Researcher: The target is an Immunity protein 43 domain-containing protein from Cystobacterineae, possibly just one domain of it: MMYALSTDVSHAKENADIYDAHLIEFDGFMDVTFFAPDMGYQSQQGAPGVIEYYGNLEWIAGRDHLCTTSMGWLLLSRRMVRVLEEVGPFRHRLIPTVIYAERIKHLVYSGYPRRRTWHSVTDPALKNEDFVILQLLERTDCLDRERTLVKGVPFHQCGEEFLAQEDAEPLVLRPPPGGFPPVFSVPELLYYCYTEEARQACEQAGLKGLWWRPQP

The starting minibinder is: VLIEVKKKGNKGTVNIYLPVDEDDEDDYELKRLVKAPANLKYAKFAILKNIDFLPKDIRRAIRKLLNEFKGESELERRVGNKKIYIIFR

Here is the predicted structure of the unmutated complex.
């Protein structure tokens, strides 16, 4: 059984948006590929040494997986990374981050014309450094195309076909030599795969903010 | 659902809005739930990475619209009584 991992965003009705943390954009961001199936492998080119975010530090305390405006990369607590590393080997890089405290105003569009207001304040003395970006450095070419039943609407780009979680039922993966990594990228998939062992280890460690979505 | 991809200087932004009152036929009030930077070369993937919170039938309709995209500035599709708009500007 494979799993996709999402962040619980049930708080979005009470907050400004769905995000736990917002990327502070850096020069050259458009030149750096964080996550895409056609570029969704391990590129270190152009990545800064520390990636900066802002967010509600009290809210993110005790969470281990954050929903961020850089949805292509996994922003995980150092504790969660250690749990995954203990499950089994996988080639990865950790990119340090810092999350600054900030007030976030709610944005409301109403009437005609539509209006919105942005306000963002960063206090450098209030920060969290317990999260890192987990960058996968390889893709696992393991899709069994003959046994995978495509039932959804695959995404097509540049002659390639990409599957969202709901597009395959079942998803059939061929185990690589030595078995599956605890977390891995498959070229044809729009999401990261986690093994049952990885899920169980995270649950047993009491990690918070995780929404495990089984992939039948 | 309103999805807007806009250029801001040499950067892109994906914005996703939902009605504040889901049952209001007027749909005058929208809340932005997604504002994410995007690589404009891969704007469609940026959309797809930020829609997991939407219902499955809406996500599928978005993918269908993106597959049918031929350079238009606006795309529209209905799913039941809900409209999906995708705007590129």
């Amino acid at each position: 059984m494979m799993y996709a991992l999402s962040t619980d965003v049930s708080h979005a009705k009470e907050n400004a948006d769905i995000y736990d943390a917002h990327l502070i954009e850096f020069d050259g961001f458009m030149d750096v590929t964080f996550f895409a199936p056609d570029m969704g492998y391990q590129s270190q080119q152009g990545a800064p040494g520390v990636i900066e975010y802002y967010g509600n530090l009290e809210w993110i305390a005790g969470r281990d997986h954050l929903c961020t405006t850089s949805m292509g990369w996994l922003l995980l607590s150092r504790r969660m990374v250690r749990v995954l590393e203990e499950v089994g080997p996988f080639r990865h890089r950790l990119i340090p981050t810092v999350i600054y405290a900030e007030r976030i105003k709610h944005l409301v569009y109403s009437g005609y014309p539509r209006r919105r207001t942005w306000h963002s304040v960063t206090d450098p003395a209030l920060k969290n450094e317990d999260f890192v970006i987990l960058q996968l450095l390889e893709r696992t070419d393991c899709l069994d195309r003959e046994r995978t039943l495509v039932k959804g609407v695959p995404f097509h780009q540049c002659g390639e076909e990409f599957l969202a979680q709901e597009d395959a039922e079942p998803l059939v993966l061929r185990p690589p030599p030595g078995g599956f990594p605890p977390v891995f990228s498959v070229p044809e998939l729009l999401y990261y795969c986690y093994t049952e062992e990885a899920r169980q280890a995270c649950e047993q460690a009491g990690l918070k903010g995780l929404w495990w979505r089984p992939q039948p | 659902v309103l999805i807007e991809v806009k250029k801001k200087g040499n950067k892109g932004t994906v914005n996703i809005y939902l009605p504040v009152d889901e049952d209001d036929e007027d749909d005058y009030e929208l809340k932005r739930l997604v504002k994410a930077p995007a690589n404009l070369k891969y704007a469609k993937f940026a959309i797809l990475k930020n829609i997991d919170f939407l219902p499955k039938d809406i996500r599928r309709a978005i993918r269908k619209l993106l597959n049918e995209f031929k350079g238009e500035s606006e795309l529209e599709r209905r799913v039941g009584n809900k409209k999906i708009y995708i705007i590129f500007r």

Where does it sit?

Modeller: Its third strand runs along the target's Ile18, Tyr19, Phe29 and Thr69. Its two helices cover the target's Phe155, Phe162 and Leu190, bordered by charged Glu166, Asp167 and Arg213. All structures and effects on binding here come from computer prediction, not measurement.

Researcher: The first round puts tryptophan in place of Phe45 and histidine in place of Asp52 on the binder. What happens?

Modeller: The pair is predicted to destabilize the complex. Trp45, in the first helix, keeps the target's Phe155, Phe162 and Leu190 but loses Gln157. His52 gives up the loop's salt bridge to target Arg213, and the binder shifts. Either extra bulk or lost charge could be responsible.

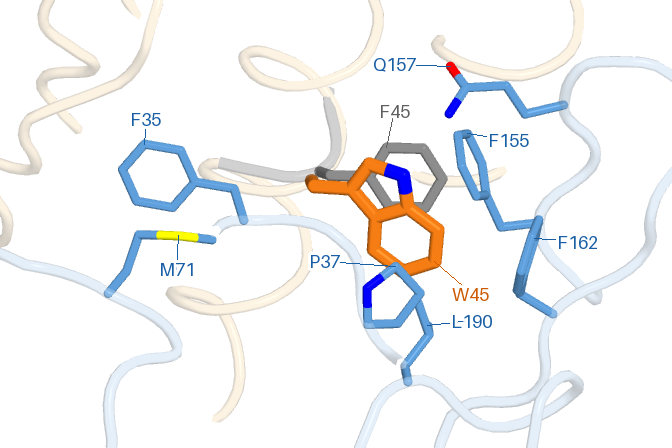
Tryptophan in place of Phe45 near target Phe155, Phe162 and Leu190, with the old side chain gray, the new one orange and target residues blue. In every panel, a dashed line is a polar contact in that particular model; the text goes by what most predictions agree on, which may be fewer bonds.

Researcher: What about tryptophan in place of Leu2, aspartate in place of Lys6 and alanine in place of Lys44?

Modeller: The modelled interface deteriorates. Binder positions 2 and 6, in the first strand, have no steady target contact before or after, and Ala44 still touches target Phe155. The pose moves and binder Pro37 leaves target Glu25, but no clear cause emerges.

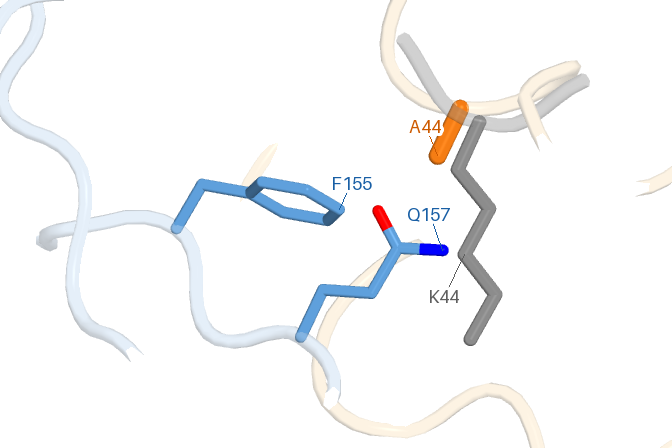
Alanine in place of Lys44, beside target Phe155 and Gln157.

Researcher: And isoleucine in place of Lys11, histidine in place of Lys35 and tyrosine in place of Lys41?

Modeller: A predicted gain, so this becomes the parent sequence. In a shifted pose, Ile11 trades the target's Met30 for Glu25 and Phe29. Binder Lys35 only grazed the target, whereas His35 rests against Leu23, Glu25, Phe29 and Thr69, pairing backbones with Thr69. Tyr41 gives an idle helix position contact with the target's Gln157 and Cys158. Rings and branched chains probably cover these partly hydrophobic surfaces better than flexible lysines, though the credit is shared.

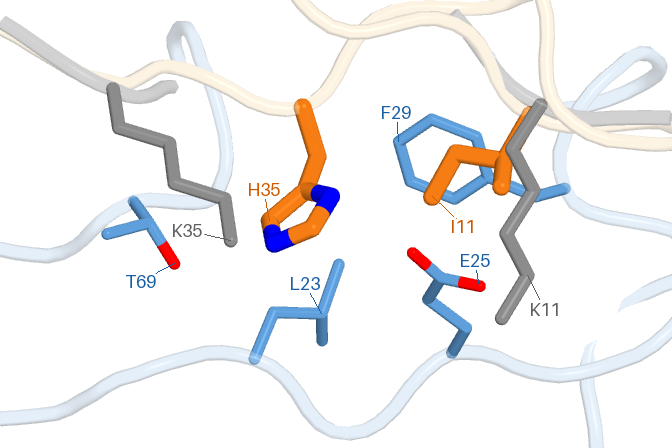
Histidine in place of Lys35 and isoleucine in place of Lys11 near target Leu23, Glu25, Phe29 and Thr69, with the old binder overlaid on the new pose.

Researcher: Next come arginine in place of Lys8, alanine in place of Arg32 and histidine in place of Leu48.

Modeller: They bring a large predicted loss, although Arg8 gains a salt bridge to target Glu25 and Ala32 still reaches Ile18. His48 meets the target's Phe155 and Leu190 as leucine did, but a polar ring may suit that greasy spot poorly. Nearby, binder Leu66 loses Phe155.

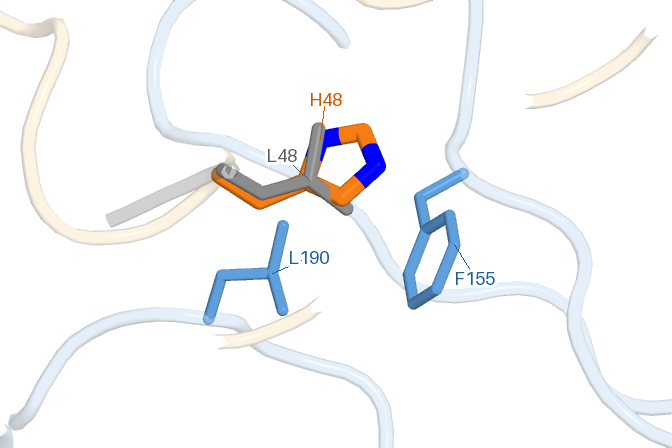
Histidine in place of Leu48, against target Phe155 and Leu190.

Researcher: How about alanine in place of Tyr28 and lysine in place of Pro37?

Modeller: The prediction is essentially unchanged, and the parent sequence stays. Binder Tyr28 had little contact to lose. Lys37 exchanges the target's Phe29 for a salt bridge with Glu25, but the pose shifts and binder Ile11 loses both residues, perhaps cancelling any benefit.

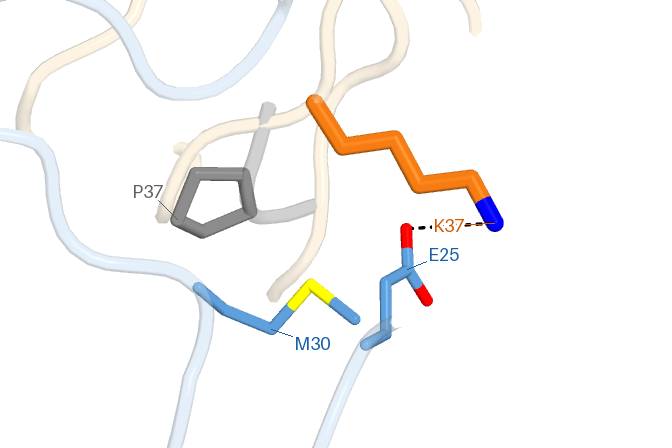
Lysine in place of Pro37 near target Glu25 and Met30, with the old binder overlaid on the new pose.

Researcher: Suppose we put tyrosine in place of Arg32 and leucine in place of Ala46.

Modeller: The modelled interface deteriorates sharply. Tyr32 adds the target's Tyr19 to its Ile18 contact, and Leu46 touches Met71 as alanine did. Binder Leu33 loses target Thr69, and binder Arg63 stops packing against Val153, but these changes hardly explain so large a drop.

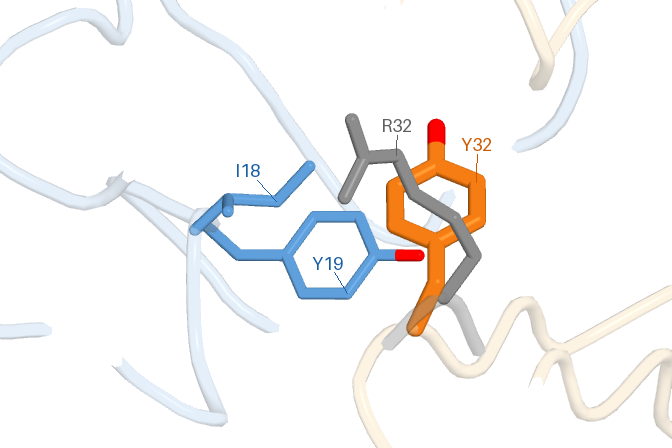
Tyrosine in place of Arg32, beside target Ile18 and Tyr19.

Researcher: In the second helix, what about arginine in place of Lys56 and lysine in place of Arg59?

Modeller: That swap is predicted to destabilize the complex. Arg56 turns a glancing contact with target Glu166 into a hydrogen bond to its backbone, and Lys59 retains the salt bridge to it. The contacts leave the loss unexplained.

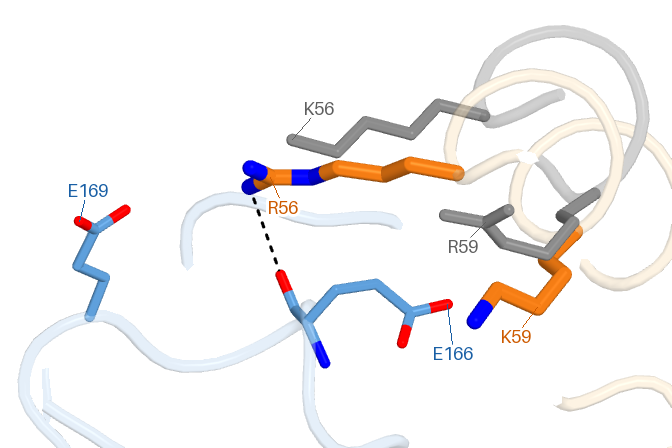
Arginine in place of Lys56 and lysine in place of Arg59, near target Glu166 and Glu169.

Researcher: And methionine in place of Arg32, with glutamate in place of Lys44?

Modeller: The result is a predicted loss. Met32 keeps target Ile18, while Glu44 keeps Phe155 and adds a hydrogen bond to Gln157. Both edits remove positive charge, which might matter against a site with several acidic residues.

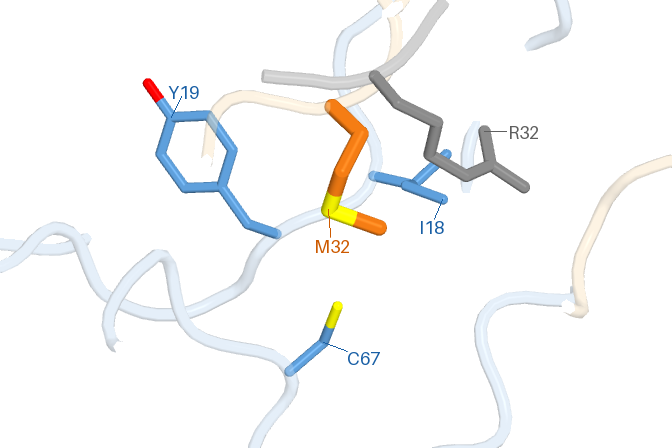
Methionine in place of Arg32, near target Ile18 and Tyr19.

Researcher: What follows from tyrosine in place of Asn15, tyrosine in place of His35 and valine in place of Ala36?

Modeller: The modelled interface deteriorates. Binder position 15 stays clear of the target, and 36 still just brushes Phe29. Tyr35 keeps the target's Phe29 and Thr69 but loses Leu23, Glu25 and the backbone pairing, suggesting that histidine's smaller ring fits better.

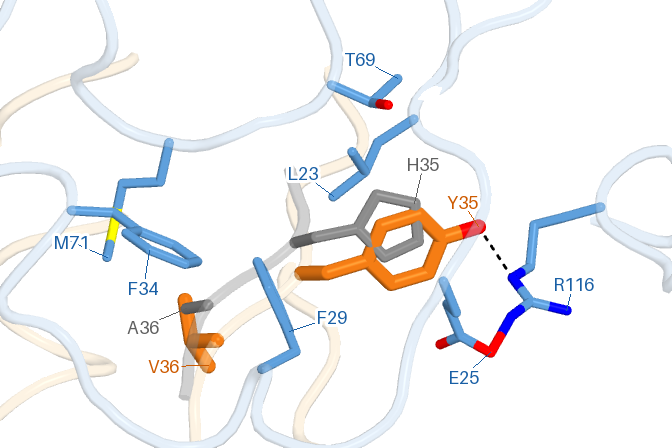
Tyrosine in place of His35 and valine in place of Ala36, near target Leu23, Glu25, Phe29 and Thr69.

Researcher: Now leucine in place of Phe45 and alanine in place of Leu48?

Modeller: These are predicted to stabilize the complex, and both enter the parent sequence. Phe45 touched the target's Phe35, Phe155, Phe162 and Leu190; Leu45 keeps only Phe162. Ala48 retains Phe155 and Leu190. Meanwhile binder Tyr41 gains a hydrogen bond to target Glu160, Lys44 reaches Gln157, and Lys49 packs against Leu190. Smaller nonpolar side chains may let the whole helix settle, consistent with the losses in rounds containing Trp45 or His48.

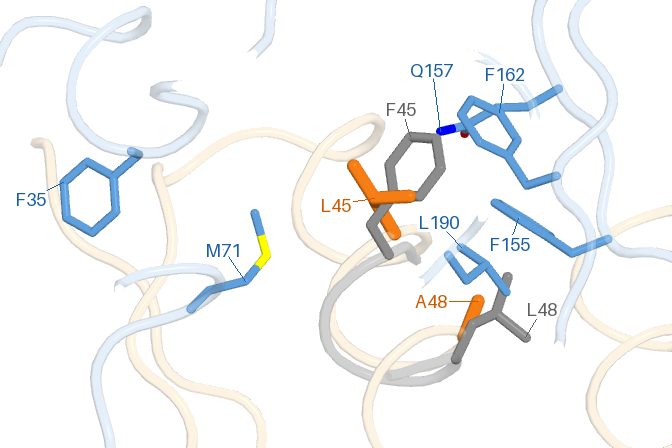
Leucine in place of Phe45 and alanine in place of Leu48, near target Phe155, Phe162 and Leu190.

Researcher: Consider phenylalanine in place of Leu2, alanine in place of Ile11 and alanine in place of Pro37.

Modeller: The predicted loss is large. Phe2 keeps target Pro113 but loses Tyr112, Ala11 picks up Phe29 and Met30, and position 37 has no steady contact either way. The binder shifts, losing hydrogen bonds from His35 to target Thr69 and from Lys49 to target Leu190, so the damage may be indirect.

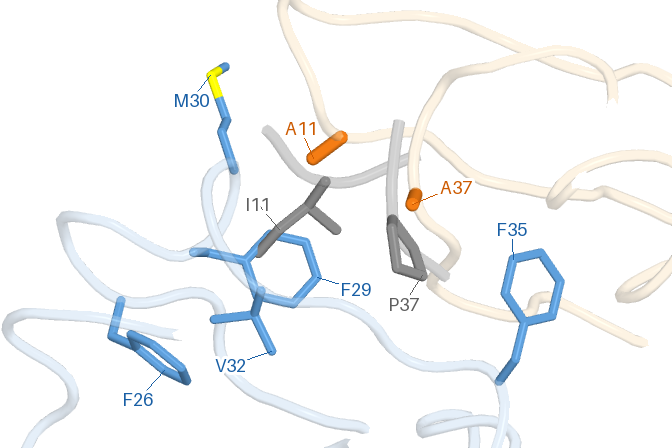
Alanine in place of Ile11 and of Pro37, near target Phe26, Phe29 and Met30.

Researcher: What of isoleucine in place of Leu2, tryptophan in place of Asn67 and leucine in place of Tyr85?

Modeller: They are predicted to destabilize the complex strongly. Binder Asn67, in the second helix, hydrogen-bonded to the backbone of target Pro154 and His156; Trp67 merely leans on His156. Asparagine's small amide can donate and accept hydrogen bonds, which plausibly suits exposed backbone. Ile2 and Leu85 also lose contact with target Tyr112, so blame may be shared.

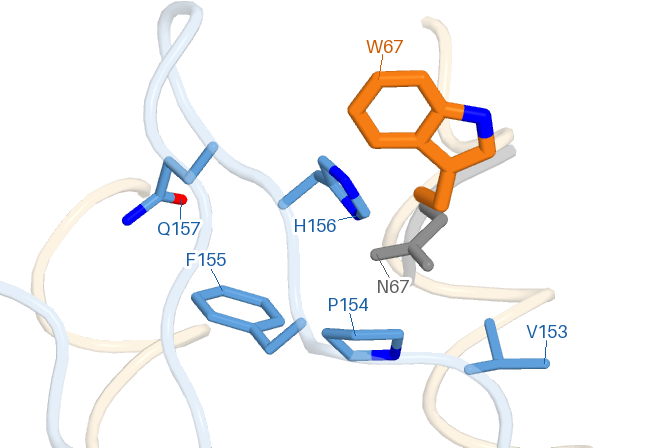
Tryptophan in place of Asn67, beside target Pro154, Phe155 and His156.

Researcher: And glutamine in place of Leu30, leucine in place of Pro37 and histidine in place of Arg63?

Modeller: A severe predicted loss, with no reliable placement of the binder, so new contacts cannot be read. Previously, binder Leu30 touched target Arg115, Pro37 had no steady partner, and Arg63 formed salt bridges with Glu166 and Asp167. Histidine, shorter and mostly neutral, would probably struggle to replace those.

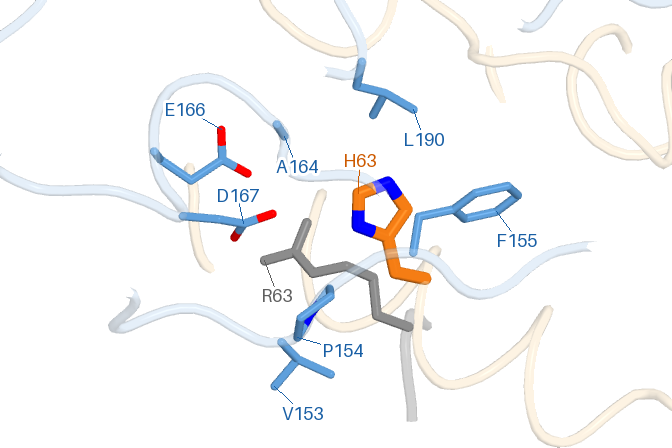
Histidine in place of Arg63, with target Val153, Glu166 and Asp167.

Researcher: How do leucine in place of Asp26 and arginine in place of Lys49 fare?

Modeller: The modelled interface holds about level, and neither is kept. Arg49 reproduces lysine's contacts with the target's Met71 and Leu190. Leu26, in a loop, gains backbone pairing with target Arg114, but binder Arg63 loses its hydrogen bond to Val153, possibly an even trade.

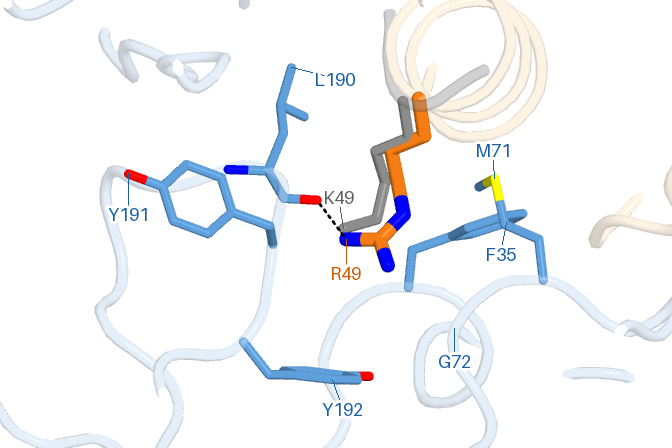
Arginine in place of Lys49, near target Met71 and Leu190.

Researcher: What about glutamate in place of Leu18, lysine in place of Arg63 and histidine in place of Phe69?

Modeller: The modelled interface improves, and all three join the parent sequence. Lys63 keeps the salt bridges to target Glu166 and Asp167 and the hydrogen bond to Val153, packing against Val153 instead of Pro154. A long, positive side chain seems to serve here. Binder positions 18 and 69 make no steady target contact before or after, so the gain's source is unclear.

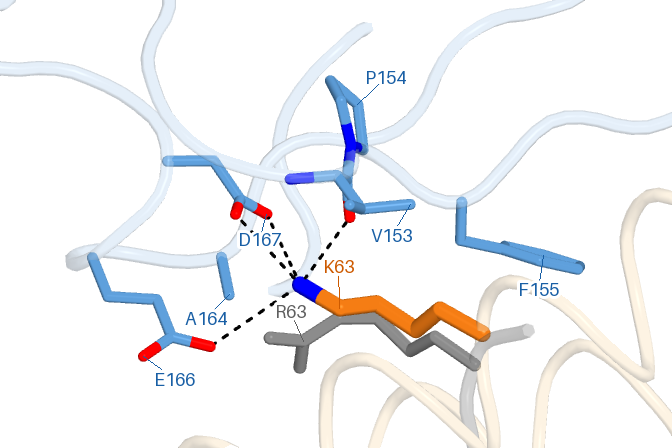
Lysine in place of Arg63, near target Val153, Phe155, Glu166 and Asp167.

Researcher: And phenylalanine in place of Tyr28, with alanine in place of Leu65?

Modeller: No real change is predicted, so the parent sequence stands. Phe28 only skims target Tyr112, where tyrosine packed, and binder position 65 stays off the interface. Both positions appear tolerant.

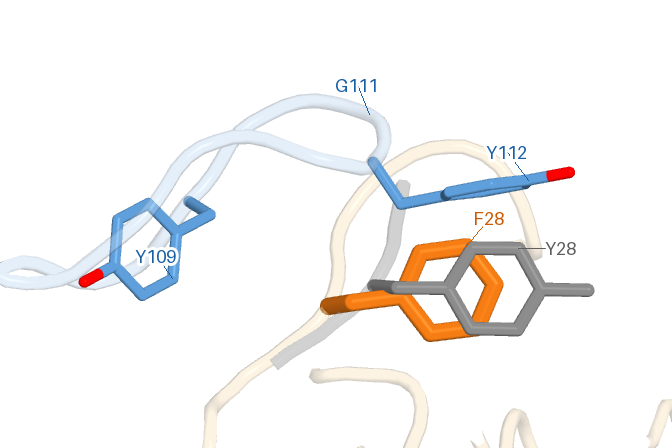
Phenylalanine in place of Tyr28, near target Tyr109, Gly111 and Tyr112.

Researcher: Which design is best overall?

Modeller: The one combining rounds three, ten and fifteen, with a confidently modelled interface and a large predicted gain over the start: VLIEVKKKGNIGTVNIYEPVDEDDEDDYELKRLVHAPANLYYAKLAIAKNIDFLPKDIRRAIKKLLNEHKGESELERRVGNKKIYIIFR

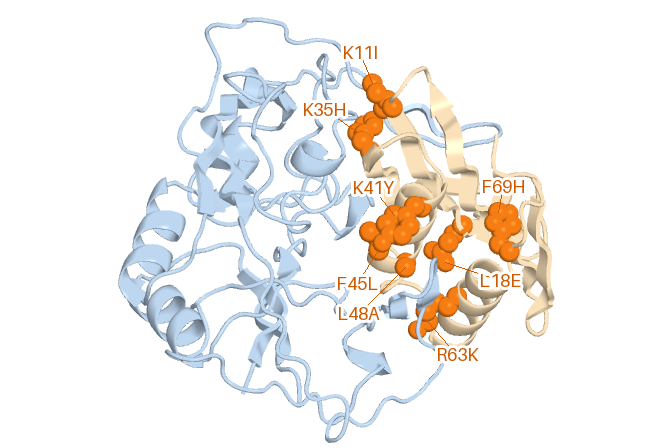
The whole final complex, with the target pale blue, the binder pale orange and side chains that differ from the start as orange spheres.

Researcher: So what does this target want from a binder?

Modeller: Edits always came in groups, so individual preferences are inferences. Along the binder's strands, the predictions favor hydrophobic Ile11 and compact His35 around target Phe29, and keeping Arg32 beside Ile18. In the first helix they favor aromatic Tyr41 at target Gln157, modest nonpolar Leu45 and Ala48 over Phe162, Phe155 and Leu190, and lysine or arginine at 49. Charges should be complementary: binder Asp52 for target Arg213, and Arg59 and Lys63 for the Glu166 and Asp167 patch. Binder Asn67 supplies a small amide for the target's backbone.

The predictions argue against larger rings at binder positions 35, 45 and 67, histidine at 48 or 63, and losing the positive charge at 32 or 44. Extra contacts alone are a poor guide, since several appear in designs predicted to bind less well.